# Tuning an antibody Fv against a Pasteurella Gp49 family protein

The target is a Gp49 family protein from Pasteurella, possibly just one domain of it.

Target sequence: MKNYLTKEYLESLVVKTEYHRLTQSLTVCVLTLKNGFEVLGQSAVADPNNYNQEIGENIAYEDAFGKIWQLEGYFLKTKISKNQ

Starting Fv: VH: EVQLQESGPSLVKPSQTLSLTCSVTGDSVTSGSWSWIRKFPGNKLEYMGYILKSGNVFYHPSLKSRISITRDTSKNQYYLQLNSVTTEDTATYYCASTSKAVWGAGTTVTVSS VL: DIVLTQSPATLSVTPGDSVSLSCRASQSVGIELHWYQQKSHESPRLLIKYISESVSGIPSRFSGSGSGTDFTLSINSVETEDFGMYFCQQSWKNPRTFGGGTKLEIK

Co-folded model of the target and the binder:
Amino acid sequence: MKNYLTKEYLESLVVKTEYHRLTQSLTVCVLTLKNGFEVLGQSAVADPNNYNQEIGENIAYEDAFGKIWQLEGYFLKTKISKNQ
Amino acid sequence: EVQLQESGPSLVKPSQTLSLTCSVTGDSVTSGSWSWIRKFPGNKLEYMGYILKSGNVFYHPSLKSRISITRDTSKNQYYLQLNSVTTEDTATYYCASTSKAVWGAGTTVTVSS
Amino acid sequence: DIVLTQSPATLSVTPGDSVSLSCRASQSVGIELHWYQQKSHESPRLLIKYISESVSGIPSRFSGSGSGTDFTLSINSVETEDFGMYFCQQSWKNPRTFGGGTKLEIK
């Protein structure tokens, strides 16, 4: 059992990725994890004329993925504390 | 033991589509993340993209408009499609799993008229 | 893109020498820095993962160190089989990128 997290491990927890353009300026990413938990990320532009779907989706994905780091970090800390 | 093997044409004409297949044995194509990496003349490596267990894909931005990575669970294969090739796409192409530290032997593709 | 700059471009050594290969990242890559060896006509081979983690089947003379943006691959007592190209690679941000490589050659 590793006492640290890697990006590849966290990527392996994601079983579904969805993108939704909710407004002229807002893109949302929903990541569904193995355990069914859902994590939301977002991206927005100030001027809708600057909207780019690929850029928006990438930013929203990274926003959601950053939250997985925090969730899994907490879970790992909890596991370590229980084994002490 | 996980093994990867590239297959496809060794010669492609400019403006055509390069299509490569990676056959996976010893593991399921849906059990991990699978990559395409190429080596140019002059020993420069480029991480072209990868497909995750979820089916989500990531591509190098310089290739985004012309690259596709897909997989077929029933054949246990994953694929590279690179559209509108030029001579600058001449390279050795590798399929790989970086998490499993496994690489195919590589296939050299020349783009020439 | 995160740029990985390797130095020197070429390193000429005699078997038995100990050497260090440098990789510098244009921004922090956390622990997501890996080292590969590639010999002529072979596929890349993972030597070190996550800065300093050993890989099964790799001789103990290979070791990695560093943090943040500065990383080193060390080879203690180079053997004739070690000559070839060495690449660092980061997996922290997309696109994943390789360094330009260091050629290790016989003096």

The site centres on the target's N-terminal region: a loop carrying Y4 and T6, a charged helix with K7, E8 and E11, and a strand from V15 onward. Target E54, Y61 and W69 contribute from later in the chain. Numbering is sequential along each chain, not by an antibody scheme.

All structures here, and all calls on whether a change helps, hurts or preserves binding, are computed rather than measured. Each mutant is built on and compared with the incumbent, the best design so far.

## 1. Heavy-chain S99G

Heavy-chain S99, in CDR-H3, rests against target E8 and hydrogen-bonds to it through both backbone and side chain. With S99G, the predicted affinity stays about where it was, so the starting design remains the incumbent.

The mutant has no reliable pose to inspect. Since glycine has no side chain, the tie suggests that the serine hydroxyl contributes little.

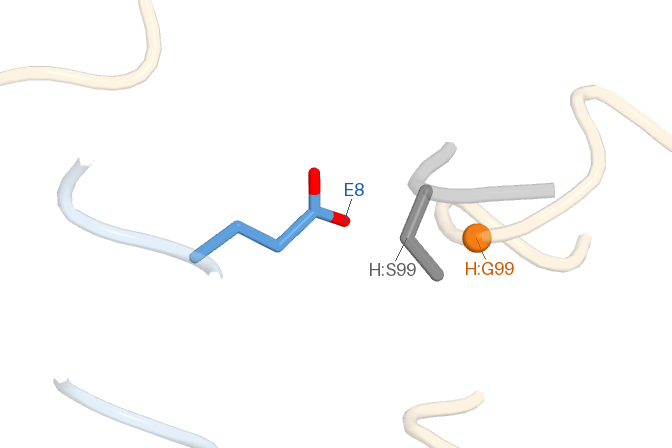
Heavy-chain S99G beside target E8, with the old side chain in gray, the new residue in orange and the target in blue. Here and below, any dashes link polar atoms that lie close in one sampled model; the discussion ignores those that don't recur across predictions.

## 2. Heavy-chain L52I

Heavy-chain L52, in CDR-H2, lies against target E11. The short version for L52I: better predicted binding, and the change is carried forward.

Isoleucine touches the same glutamate, so the contacts don't explain the gain. Branching closer to the backbone may help steady the loop.

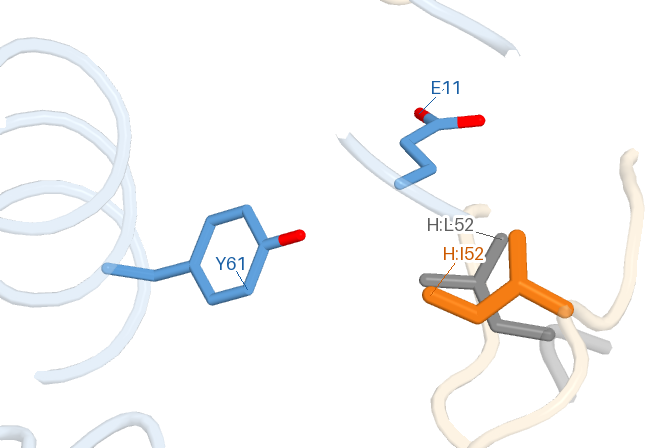
Heavy-chain L52I with target E11 and Y61.

## 3. Light-chain Y50D

Light-chain Y50, in CDR-L2, leans on target T6. If Y50D is introduced, the computed verdict for binding is essentially no change, and the incumbent keeps its tyrosine.

The aspartate forms a salt bridge with target K2 and both touches and hydrogen-bonds to target Y4. Elsewhere, heavy-chain K53 bonds to the target S12 backbone, heavy-chain N56 reaches target Y61, and light-chain E32 meets target T6. These gains may only offset the lost ring and the cost of stripping water from a charge.

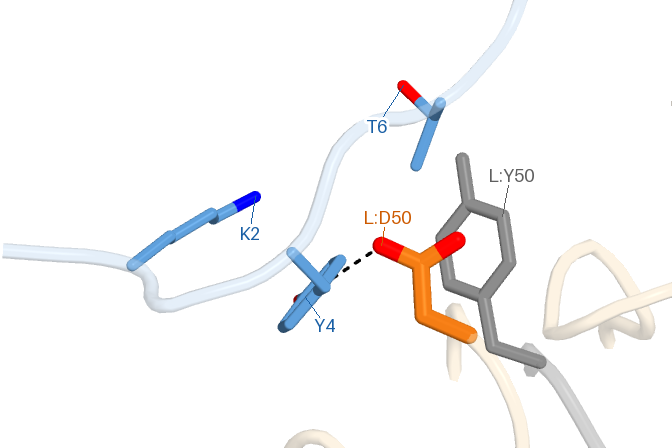
Light-chain Y50D with target K2, Y4 and T6.

## 4. Heavy-chain Y50K and S99N

Heavy-chain Y50, in CDR-H2, touches and hydrogen-bonds to target E11, while heavy-chain S99 does the same with target E8. In this mutant, predicted recognition of the target is far poorer, and both changes are dropped.

No dependable pose emerges. Lysine near glutamate sounds attractive, but a flexible charged chain may be a poor substitute for a rigid ring holding a hydroxyl in place. The asparagine could also be responsible.

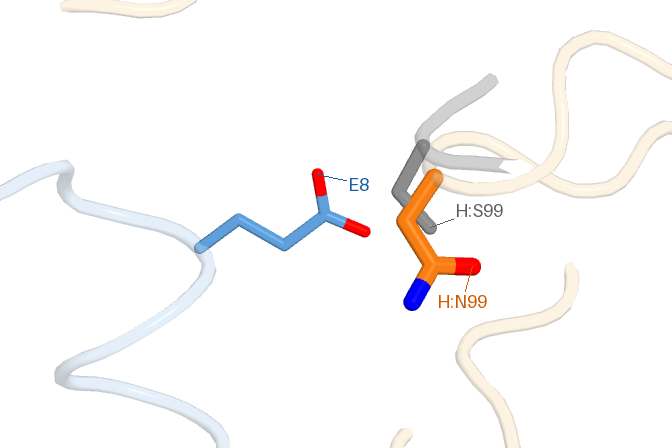
Heavy-chain S99N with target E8.

## 5. Light-chain W92E

Light-chain W92, in CDR-L3, sits against target W69, and its backbone hydrogen-bonds to target K7. With W92E, the predicted affinity falls, so tryptophan stays.

The mutant's placement is uncertain. The backbone bond needs no particular side chain, so the likelier cost is trading aromatic packing for a carboxylate that prefers water.

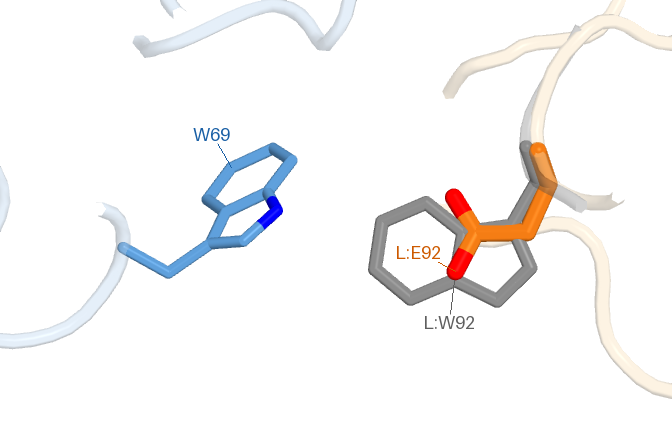
Light-chain W92E with target W69.

## 6. Heavy-chain S99L and light-chain S91T

Heavy-chain S99 touches and hydrogen-bonds to target E8, while light-chain S91, in CDR-L3, only grazes target K7. The short version for this pair: binding is predicted to improve, making it the new incumbent.

Leucine packs against target E8, and threonine brushes target K7 and E8. Giving up the serine hydroxyl again seems affordable, as it did with glycine, and leucine may cover the glutamate's nonpolar stem better. Neither change is tested alone, so the credit belongs to the pair.

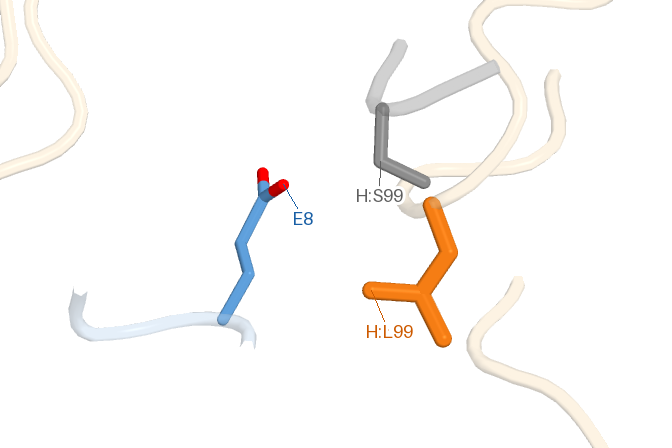
Heavy-chain S99L with target E8.

## 7. Heavy-chain Y50F and F58I

Heavy-chain Y50 hydrogen-bonds to and rests on target E11, and heavy-chain F58, also in CDR-H2, contacts target Y61. If Y50F and F58I are introduced, the computed verdict is severe impairment of binding. The incumbent stands.

There is no trustworthy pose, but the chemistry suggests causes. Phenylalanine lacks the hydroxyl that bonds to target E11, and isoleucine offers target Y61 no aromatic face. Either loss could dominate.

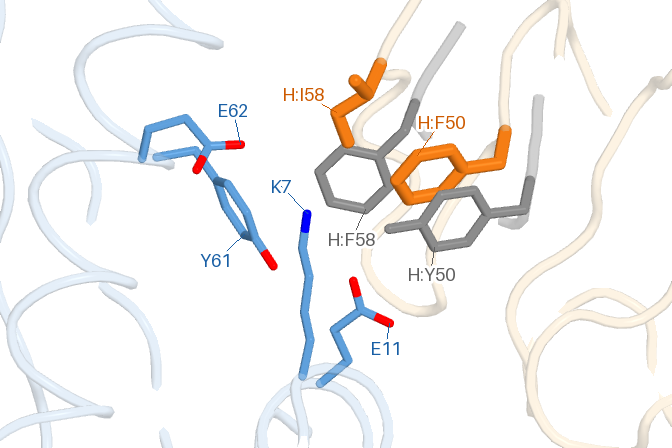
Heavy-chain Y50F and F58I with target K7, E11, Y61 and E62.

## 8. Heavy-chain K53P with light-chain H34N and Y50D

Heavy-chain K53, in CDR-H2, hydrogen-bonds to the target S12 backbone. Light-chain H34, in CDR-L1, has no consistent target contact, and light-chain Y50 rests on target T6. In this mutant, predicted recognition is far better, and all three changes are kept.

Proline nestles against target S12 and V15, while light-chain N34 still has no steady contact. The aspartate again engages target K2 and Y4. Heavy-chain N56 gains a hydrogen bond to target T17, and light-chain E32 now touches target K7 and bonds to the target E8 backbone. Heavy-chain I52 loses its packing with target E11, and light-chain E53 its bond to target Y4.

Proline may stiffen CDR-H2, and it removes a positive charge that sat near target K34 in the starting design. Y50D alone was neutral, so at least one companion change probably matters.

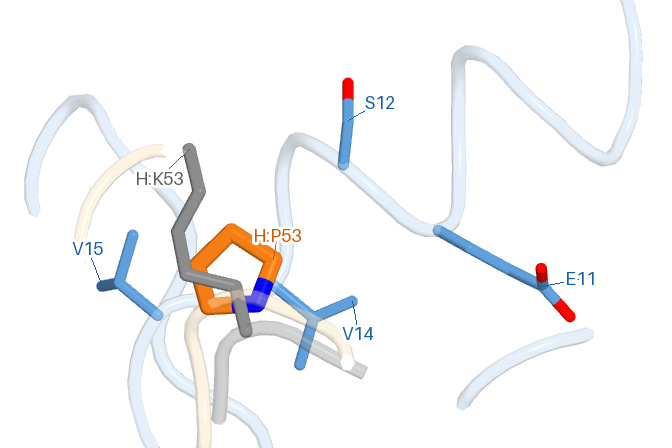
Heavy-chain K53P with target E11, S12, V14 and V15.

## 9. Light-chain D50Y

This change restores tyrosine where light-chain D50 pairs with target K2 and hydrogen-bonds to target Y4. With D50Y, the predicted affinity falls sharply, so aspartate stays.

Tyrosine touches target Y4 and T6 and hydrogen-bonds to target E8, while light-chain E53 takes over the bonds to target K2 and Y4. However, light-chain K49 loses its salt bridge with target E8 and sits near the like charge of target K2. Light-chain T91 also slips off target E8.

Aspartate probably organizes this cluster of charges. The same pair of residues tied in mutant 3, so its value appears to depend on the surrounding sequence.

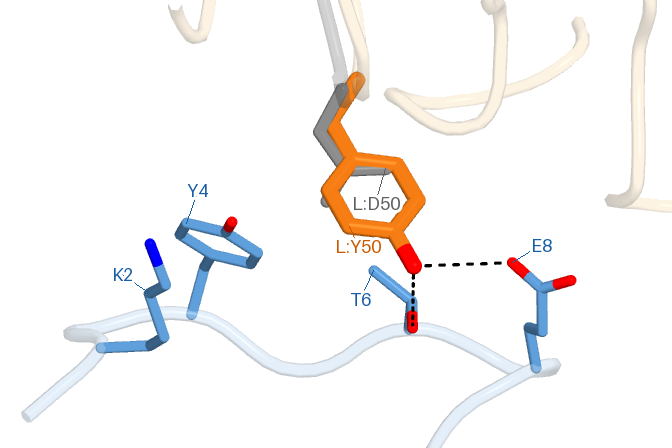
Light-chain D50Y with target K2, Y4, T6 and E8.

## 10. Heavy-chain S33N and P53L

Heavy-chain S33, in CDR-H1, just reaches target S12, and heavy-chain P53 fits against target S12 and V15. The short version for S33N with P53L: much worse predicted binding, and neither is kept.

Asparagine makes only glancing contact with target E8, E11 and S12. Leucine keeps target V15 but loses S12. Heavy-chain S54 gains packing with target T17, and light-chain T91 loses it with target E8. Proline's rigidity may be what is missed, though the larger asparagine could also disturb the fit.

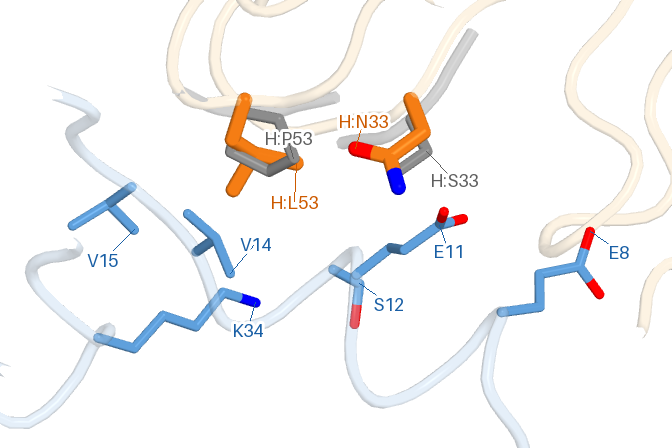
Heavy-chain P53L and S33N with target E8, E11, S12, V14, V15 and K34.

## 11. Light-chain N94Y

Light-chain N94, in CDR-L3, lightly brushes target K7 and E11. If N94Y is introduced, the expected verdict for binding is impairment, and the incumbent is unchanged.

Despite its size, tyrosine finds no stable target contact. Such faint contacts hardly explain the loss; perhaps asparagine supports the loop's shape.

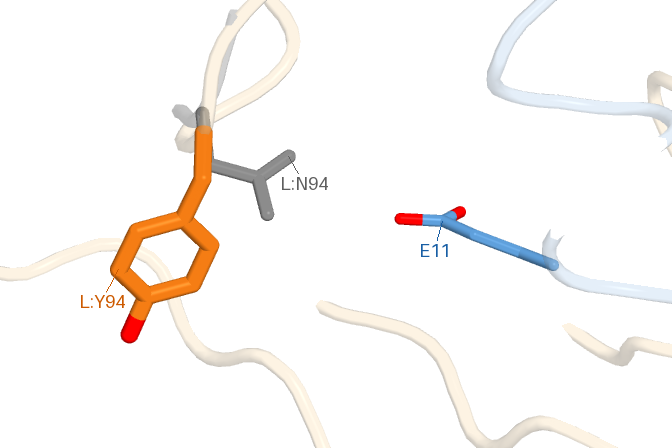
Light-chain N94Y with target E11.

## 12. Heavy-chain Y50W and L99S

Heavy-chain Y50 touches and hydrogen-bonds to target E11. Heavy-chain L99 lies against target E8 and bonds to it through the backbone. In this mutant, modelled recognition is far poorer, and it is set aside.

Both replacements keep those contacts, and heavy-chain I52 and S54 gain packing with target E11 and T17, respectively. The losses are in the light chain: E32 no longer bonds to the target E8 backbone, T91 leaves that glutamate, and D50 loses its salt bridge with target K2. The bulkier ring, the smaller serine or both may shift how the Fv sits.

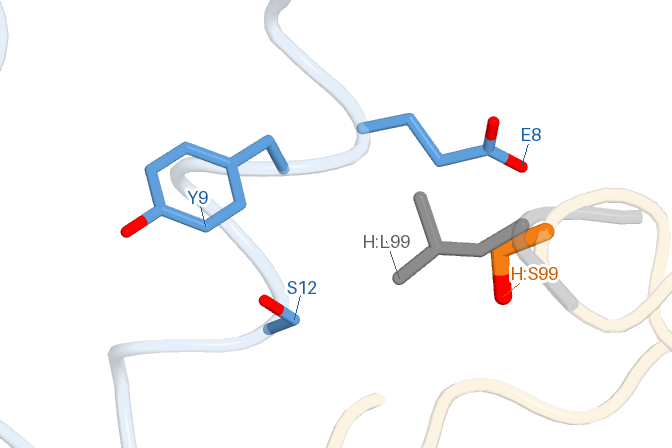
Heavy-chain L99S with target E8, Y9 and S12.

## 13. Heavy-chain S54T and N56P with light-chain R96P

In CDR-H2, heavy-chain S54 runs along target V14, V15 and K16, bonding backbone to backbone with V14. Both it and heavy-chain N56 hydrogen-bond to target T17. Light-chain R96, in CDR-L3, forms salt bridges with target E8 and E11. With these three changes, the predicted affinity drops steeply, and the incumbent holds.

The complex cannot be modelled with confidence. Proline can replace neither arginine's charge nor asparagine's amide, and it may distort both loops. The threonine's effect cannot be separated out.

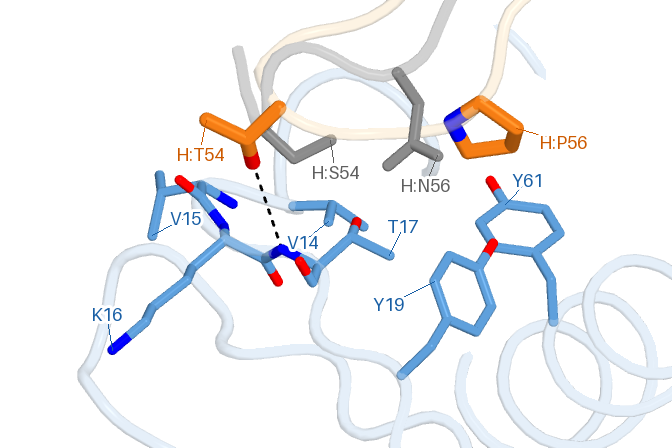
Heavy-chain S54T and N56P with target V14, V15, K16, T17, Y19 and Y61.

## 14. Light-chain E53F and T91H

Light-chain E53, in CDR-L2, rests on target Y4, and light-chain T91 on target E8. The short version for E53F with T91H: binding is expected to weaken, so neither is adopted.

Phenylalanine still touches target Y4, while histidine contacts target T6 instead of E8. Light-chain R96 gains packing with target E8. But light-chain D50 loses its salt bridge with target K2, light-chain E32 its bond to the target E8 backbone, and light-chain W92 its packing with target K7. Extra bulk or reduced negative charge may unsettle this network.

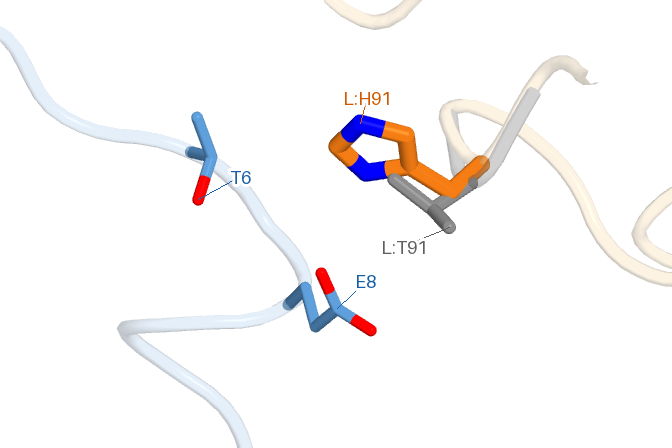
Light-chain T91H with target T6 and E8.

## 15. Heavy-chain I52K with light-chain W92L and N94H

Heavy-chain I52 now only skims target E11, V14 and Y61. Light-chain W92 packs against target K7 and W69, with a backbone bond to K7, and light-chain N94 grazes target K7 and E11. In this mutant, predicted recognition is far poorer, and the changes are discarded.

No convincing pose is available. Earlier substitutions at light-chain 92 and 94 each hurt alone, making both suspects, and a partly buried lysine could add to the cost.

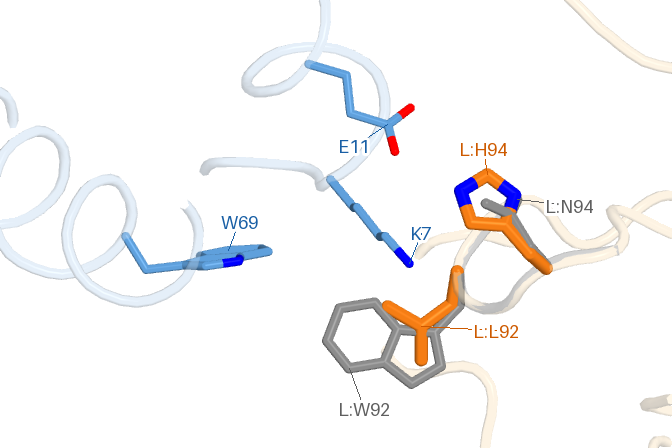
Light-chain W92L and N94H, laid onto the earlier design's pose, with target K7, E11 and W69.

## The resulting design

The overall best is mutant 8, which has a confidently modelled interface and is predicted to bind far better than the start. It carries heavy-chain L52I, K53P and S99L with light-chain H34N, Y50D and S91T.

Final Fv: VH: EVQLQESGPSLVKPSQTLSLTCSVTGDSVTSGSWSWIRKFPGNKLEYMGYIIPSGNVFYHPSLKSRISITRDTSKNQYYLQLNSVTTEDTATYYCASTLKAVWGAGTTVTVSS VL: DIVLTQSPATLSVTPGDSVSLSCRASQSVGIELNWYQQKSHESPRLLIKDISESVSGIPSRFSGSGSGTDFTLSINSVETEDFGMYFCQQTWKNPRTFGGGTKLEIK

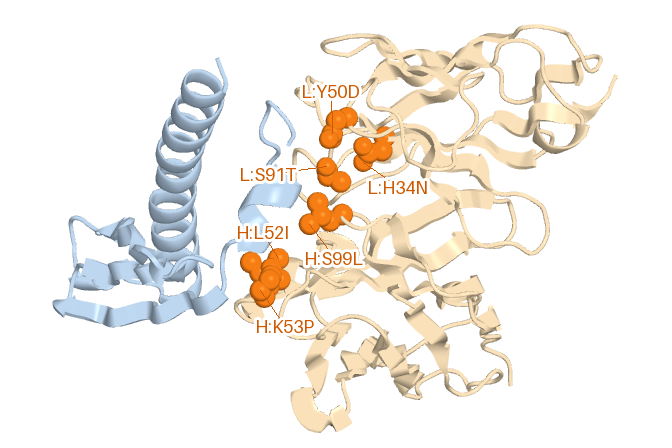
The whole final complex, with the target in pale blue, the binder in pale orange and side chains that differ from the start as orange spheres.

## What this target wants from a binder

At target E8 and E11, the predictions favor positive charges and hydrogen-bond donors backed by close packing. Light-chain R96 pairs with both glutamates, and heavy-chain Y50 gives target E11 a ring and a hydroxyl. Target E8 also gets a salt bridge from light-chain K49, a hydrogen bond from heavy-chain T98, and packing from heavy-chain L99 and light-chain T91.

Toward the target's strand, the favored heavy chain has isoleucine at 52, proline at 53 and small polar residues at 54 and 56. At target K2 and Y4, light-chain D50 is strongly preferred to tyrosine once the other changes are in place. Aromatics meet aromatics at the edges, heavy-chain F58 with target Y61 and light-chain W92 with target W69, while heavy-chain K64 pairs with target E54.

The clearest things to avoid in the predictions are light-chain W92E, N94Y and, in the final design, D50Y. Replacing heavy-chain Y50, heavy-chain P53 or light-chain R96, or enlarging light-chain 53 and 91, also looks risky, though that evidence comes only from combined changes.